How can a small protein cover exposed phenylalanines while also satisfying the charged residues around them? That was the chemical problem at this site on a nucleotidyltransferase from Planctomycetota, where aromatic rings and a methionine lay close to several carboxylates. All structures and binding effects described here were computed, and none was measured.

The target sequence: MDRSTLQFDESRLRRFCAEKGIRRIRVYGSAVRPDFDPARSDIDLLIDFHPGKTPGFAFFALGDELAEILGRRVDVNTEQMLSRHFRDEVLSEAELLYDAA

The starting design, an 89-residue minibinder: MLKVKMINIDFKSSDEFKEFVKEVKKEIEKILSSFEHGGEMEEKDIKKFVKKLAVFIEEEYKDKKIEVKAYYEDGVIIVEFKNLDELNQ

Predicted complex (target, then binder):
Amino acid sequence: MDRSTLQFDESRLRRFCAEKGIRRIRVYGSAVRPDFDPARSDIDLLIDFHPGKTPGFAFFALGDELAEILGRRVDVNTEQMLSRHFRDEVLSEAELLYDAA
Amino acid sequence: MLKVKMINIDFKSSDEFKEFVKEVKKEIEKILSSFEHGGEMEEKDIKKFVKKLAVFIEEEYKDKKIEVKAYYEDGVIIVEFKNLDELNQ
């Protein structure tokens, strides 16, 4: 998929991340491949939180608002949630979407 | 409608631990309610959710030293708890 067609309000994403204690969002999986088909795949997101800012069970509510902001279905994960067998591959292919720094 | 069933494998559960399990169940039910207002969950999405849920609970409550397994069978999300502190001493 051509990423230039992914339109979203970057200011809204930045405010959401600041509000939720999110330090970094990366994209991985099918979304970083040239043959990405948004009609068939969620966008896989890897979320890092600022130390001490993890949301507890509210973590599971992040996906709906991120999907609204990004205009796409999303699948939200942390590094701990990645399969140990594929974690290194995922981390090596992941591309930055948002960074608080 | 998804149902949530909590199973404590530890035979000697304290009242405090039973209350902890009830609170976790309430939080899971809140999450499921929020998903359903946006549409139906497919089985593949439910299975992804339960895998994340098990990892999340173990990390969020790591001071309780529990093992969590979660799986989905025919409309029921099952969450099993095992107390690791009492491992066959």

The binder approached with two helices. Glu27 and Ile31 in helix 1, Phe49, Leu53 and Phe56 in helix 2, and the loop residue Tyr61 together covered target Phe57 and Phe60. Also in helix 2, Lys52 formed a salt bridge with target Asp75, while Val55 and Glu59 rested against target Gln80. Each trial modified the best design so far, the parent sequence.

## Trial 1

With Glu27Asp, Phe35Glu, Lys52Gly and Phe56His, predicted affinity fell steeply. Glycine gave up the lysine's salt bridge to target Asp75 and its hydrogen bond to the Val76 backbone, and may also have loosened helix 2. In a shifted pose, binder His56 hydrogen-bonded to the backbone of target Pro55 but left Phe57, apparently a poor exchange.

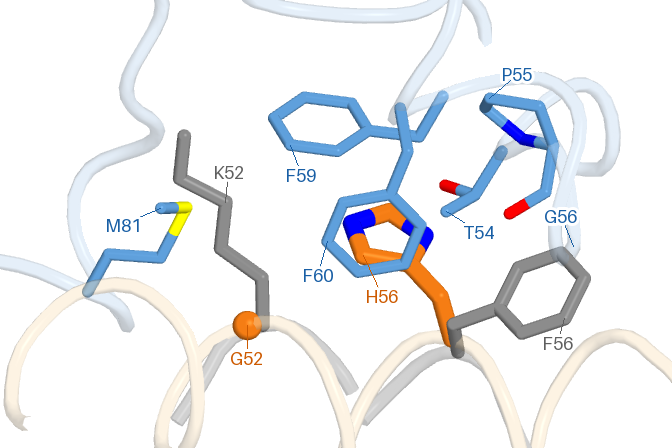
Phe56His and Lys52Gly near target Pro55, Phe60 and Met81, with the old binder overlaid on the new pose, old side chains gray, new ones orange and target residues blue. In every panel, a dashed line is a polar contact in that particular model; a bond that most other predictions lack is treated as absent in the text.

## Trial 2

Val24Ile, His37Phe, Val55Thr and Glu60Arg sent computed binding far down. The variant could not be placed reliably, leaving only the old contacts as clues. Binder Val55 had packed against target Gln80 and Met81, where threonine's hydroxyl may have been costly to bury. The other three positions had only grazed the target.

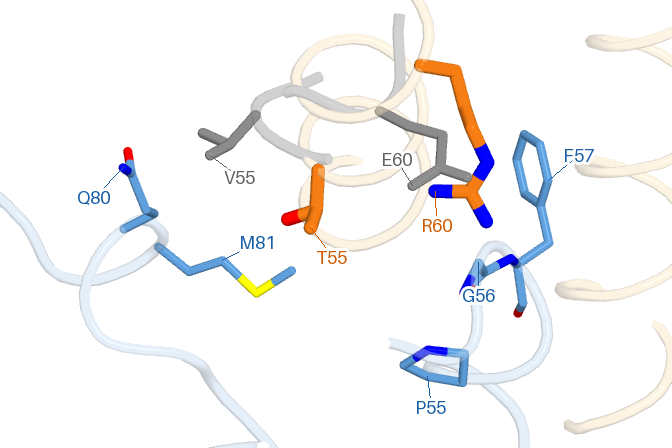
Val55Thr and Glu60Arg, overlaid on the parent's pose, near target Gly56, Gln80 and Met81.

## Trial 3

The pair Glu27Asp and Phe56Ile was predicted to destabilize the complex. Binder Asp27 still met target Phe57, and Ile56 kept the ring's partners while adding target Phe59 and Met81. However, the pose moved and binder Glu59 lost target Gln80. Touching more residues need not mean a better fit, and a flat ring may have suited this aromatic patch better than a branched chain.

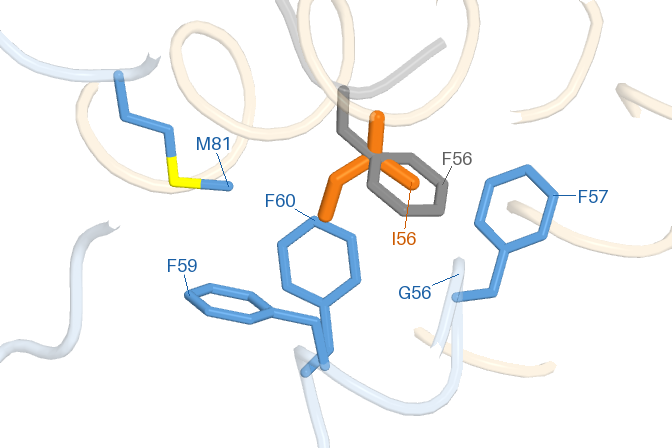
Phe56Ile among target Phe57, Phe59, Phe60 and Met81.

## Trial 4

With Ile28Val, Ser33Ala, Ser34Arg and Gly38Leu, all in helix 1, predicted affinity rose. Binder Ser34 had scarcely reached target Asp64, whereas the long, positive arginine lay against Ala61 and formed salt bridges with Asp64 and Glu65. Leu38 packed against target Asp64 where glycine had offered nothing. Val28 only brushed target Phe57, and Ala33 made no lasting contact. Reaching the acidic patch was the likeliest explanation, although no substitution was tested alone. This variant became the parent sequence.

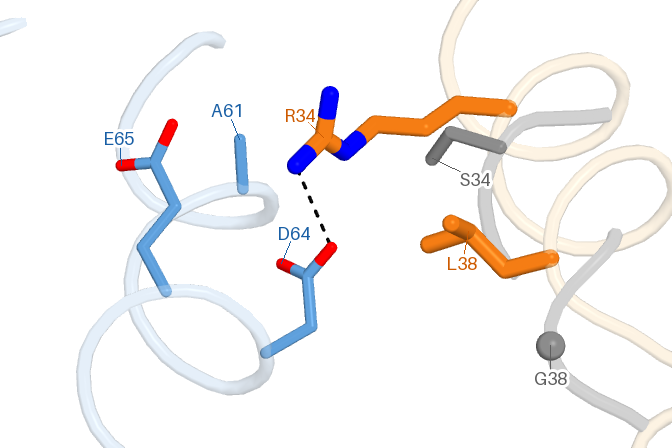
Ser34Arg and Gly38Leu beside target Ala61, Asp64 and Glu65.

## Trial 5

Glu27Gln, Ile31Val, Asp45Ser and Phe49Tyr were predicted to destabilize the complex severely. Binder positions 27, 31 and 49 kept their aromatic partners, while Ser45 lost the salt bridge to target Arg73, along with an unfavorable approach to Asp42. A smaller valine and an added hydroxyl may have worsened the fit around target Phe60, but the contacts did not fully explain so large a drop.

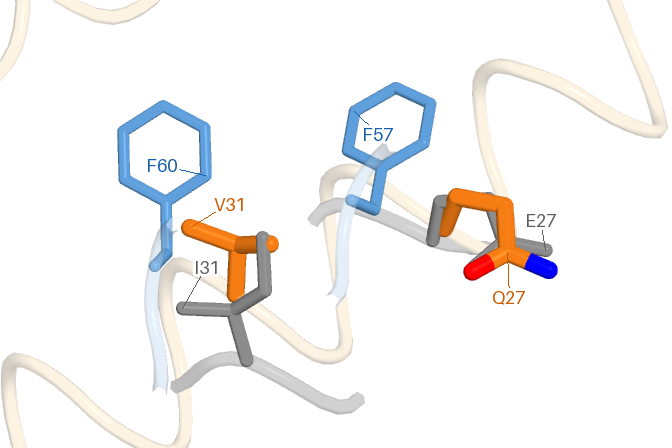
Ile31Val and Glu27Gln with target Phe57 and Phe60.

## Trial 6

After Phe49Leu, Val55Leu, Glu59His and Tyr61Val, computed binding went down sharply, and no dependable pose emerged. Two binder rings that had covered target Phe60 and Phe57 became smaller aliphatic groups, and both residues facing target Gln80 changed shape. Lost aromatic packing was one plausible cause.

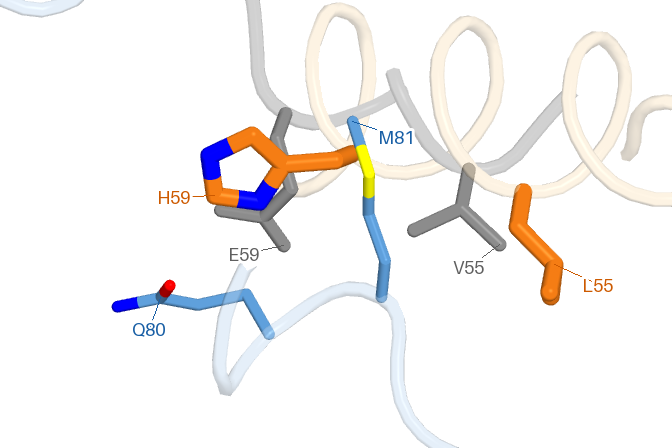
Val55Leu and Glu59His near target Gln80 and Met81.

## Trial 7

Ile57Leu, Glu60Asp, Tyr71Arg and Asp74Asn brought a large fall in predicted affinity. Binder Leu57 still lay against target Phe57, Asp60 still skimmed target Gly56, and positions 71 and 74 stayed off the interface. Binder Ile31 did lose target Phe57, but the contacts otherwise explained little. An effect on the binder's own fold was possible.

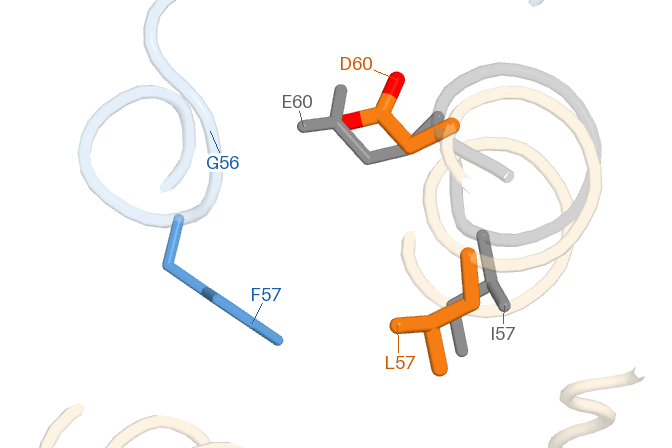
Ile57Leu and Glu60Asp beside target Gly56 and Phe57.

## Trial 8

When Phe49Tyr was paired with Glu60Ser, predicted affinity fell a long way, and the binder's placement became uncertain. Binder Phe49 had rested on target Phe60, and tyrosine may have brought a hydroxyl into a space with no partner for it. Yet binder Glu60, despite its faint contact, had also changed in trials 2 and 7, so either substitution could have mattered.

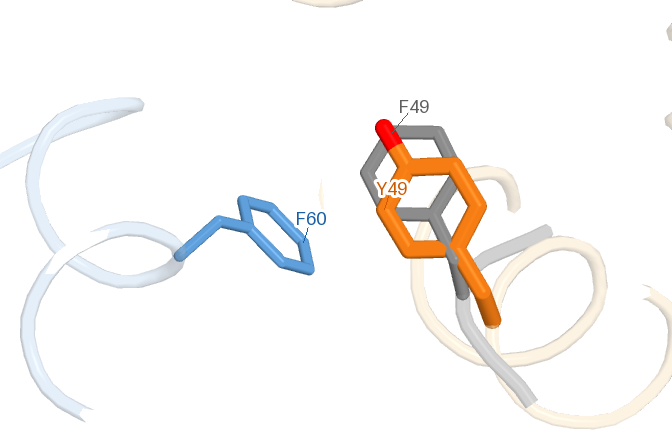
Phe49Tyr next to target Phe60.

## Trial 9

Together, Arg34Gln, Phe35Pro, Leu53Phe and Tyr61Asp were predicted to destabilize the complex greatly. Without a trustworthy pose, chemistry offered several suspects. Glutamine removed the charge facing target Asp64 and Glu65, proline probably disrupted helix 1, the new ring may have crowded target Phe60, and aspartate put a charge where tyrosine had covered target Phe57.

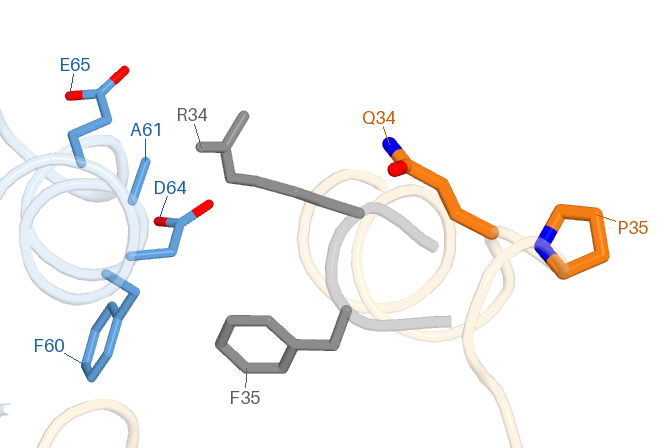
Arg34Gln and Phe35Pro, overlaid on the parent's pose, near target Phe60, Ala61, Asp64 and Glu65.

## Trial 10

Glu27Asp with Leu53Arg drove computed binding far down and left no credible pose. Binder Leu53 had sat against target Phe60, where arginine would probably bury an unpaired charge. Glu27Asp, which shortened a side chain lying on target Phe57, had also appeared in trials 1 and 3 and could have shared the blame.

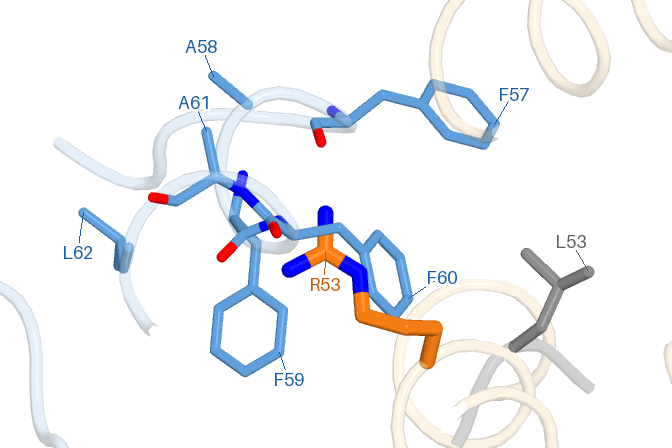
Leu53Arg, overlaid on the parent's pose, near target Phe57, Phe60 and Ala61.

## Trial 11

Under Glu27Trp, Arg34Tyr, Lys52His and Glu59Ser, predicted affinity fell heavily. The complex could not be modelled with confidence, but the variant had surrendered two positive charges that faced target carboxylates. Histidine, shorter than lysine and mostly neutral, seemed unlikely to engage both target Asp75 and the Val76 backbone.

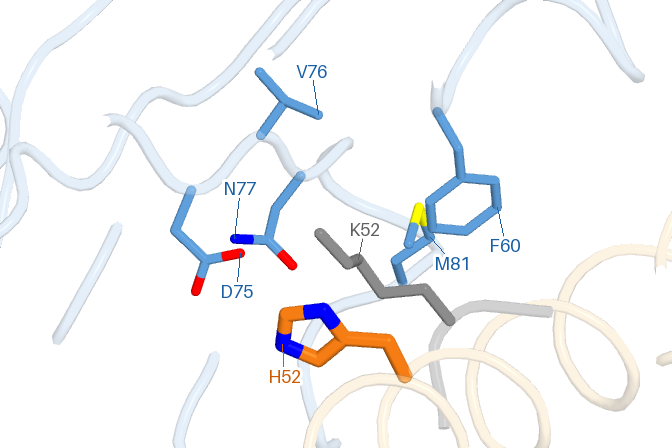
Lys52His near target Asp75, Val76 and Met81.

## Trial 12

Arg34Asn, Asp45Ala, Phe49Tyr and Lys52Arg were combined, and computed binding went down steeply. Again the pose was unresolved. Asparagine could not keep the salt bridges to target Asp64 and Glu65, nor alanine the one to target Arg73. Meanwhile, tyrosine reintroduced a hydroxyl near target Phe60, and arginine reshaped the charge facing Asp75.

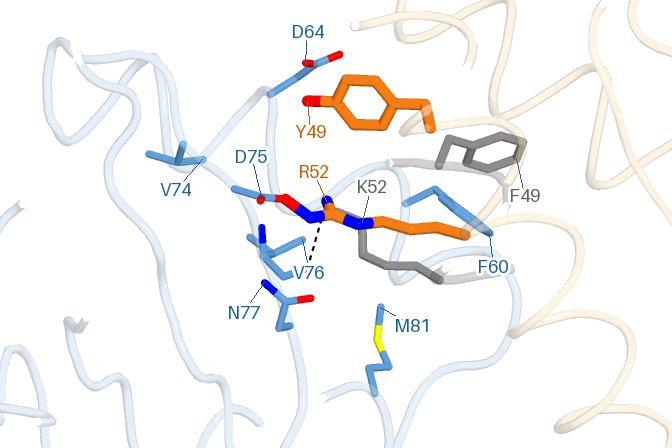
Lys52Arg and Phe49Tyr near target Phe60, Asp75 and Val76.

## Trial 13

Arg34Tyr and Lys52Arg made predicted affinity fall. Binder Tyr34 packed against target Ala61 and Asp64 but could form no salt bridges. Arg52 touched target Asp75 and Met81 and hydrogen-bonded to Asn77, yet lost the lysine's salt bridge and backbone hydrogen bond. Keeping the charge had not preserved the interactions, which suggested that geometry mattered too.

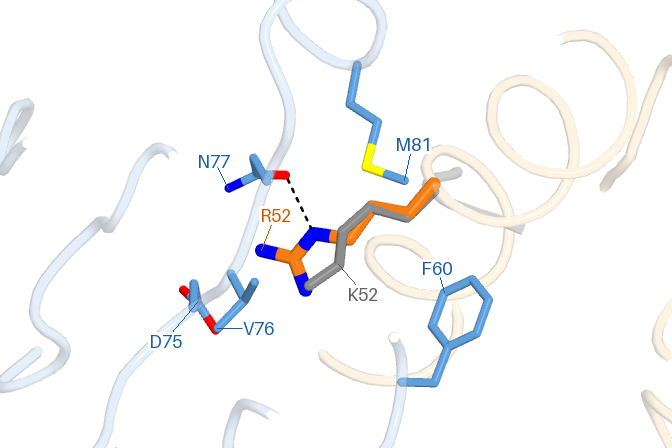
Lys52Arg beside target Asp75, Val76, Asn77 and Met81.

## Trial 14

Two helix 2 substitutions, Lys48Arg and Glu60Thr, were predicted to destabilize the complex strongly. Binder Arg48 kept the salt bridge that lysine made with target Asp42 in this parent, but came near the positive Arg73. Thr60 lost a faint touch on target Gly56. Repulsion may have contributed, as may some role of binder Glu60 that the contacts did not reveal.

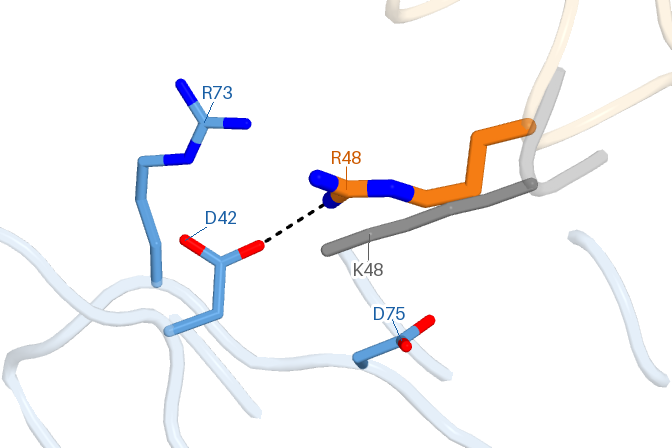
Lys48Arg with target Asp42, Arg73 and Asp75.

## Trial 15

Following Lys44Met, Phe56Leu, Glu59Gln and Glu60Asp, computed binding went down by a wide margin. Methionine removed a positive charge near target Arg73, but Leu56 let go of target Gly56 and Phe57, and Gln59 hardly reached target Gln80. On helix 1, Arg34 lost target Ala61, and both it and Leu38 lost target Asp64. Changes in one helix seemed to have unsettled the other.

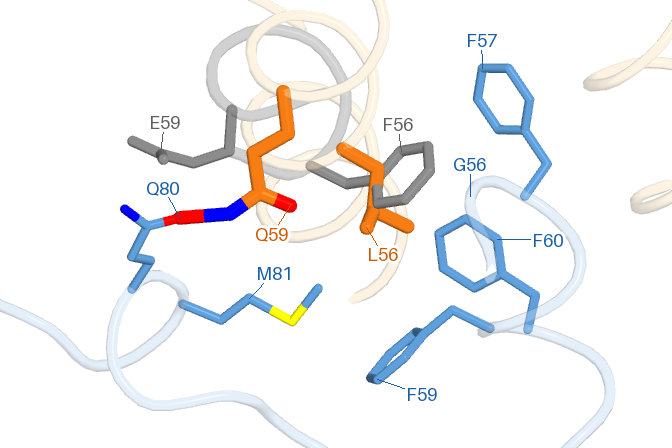
Phe56Leu and Glu59Gln near target Phe57, Phe60, Gln80 and Met81.

## Trial 16

With Glu40Lys and Asp45Phe, computed binding went up. The binder's loop residue Glu40 had made no persistent contact, whereas lysine packed against target Asp64 and formed a salt bridge with it. Phe45 found no steady partner, giving up the bridge to target Arg73 but also ending the like-charge approach to Asp42. The new ion pair, the relieved repulsion or both could explain the gain. Both substitutions were kept.

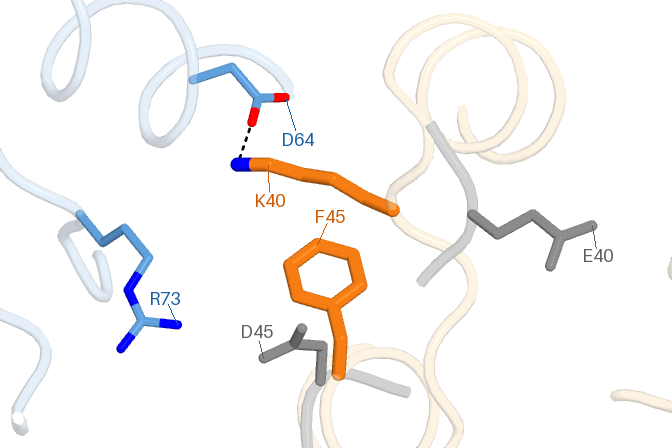
Glu40Lys and Asp45Phe with target Asp64 and Arg73.

## The resulting design

The best design overall came from trial 16 and carried Ile28Val, Ser33Ala, Ser34Arg, Gly38Leu, Glu40Lys and Asp45Phe. Its predicted affinity exceeded that of the start, and its interface was modelled with confidence.

Its sequence: MLKVKMINIDFKSSDEFKEFVKEVKKEVEKILARFEHLGKMEEKFIKKFVKKLAVFIEEEYKDKKIEVKAYYEDGVIIVEFKNLDELNQ

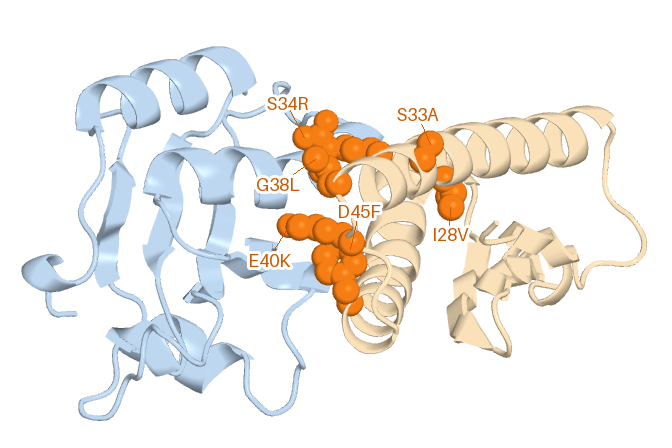
The whole final complex, with the target pale blue, the binder pale orange and side chains that differ from the start as orange spheres.

So what did this target want? The predictions favored a largely hydrophobic cover over target Phe57 and Phe60: rings at binder positions 49, 56 and 61, aliphatic side chains at 31 and 53, and Glu27 alongside. They favored lysine at binder position 52, engaging target Asp75 and the Val76 backbone, with binder Val55 and Glu59 against target Gln80. Toward target Asp64, they favored long positive side chains at binder positions 34 and 40, with leucine at 38.

The predictions disfavored variants that put polar groups into the hydrophobic cover, shrank its rings, removed the charge at binder position 34 or 52, or introduced proline or glycine into a helix. Every variant that replaced binder Glu60 also fared much worse, for reasons the contacts left open. Because substitutions always came in groups, each of these preferences remained an inference.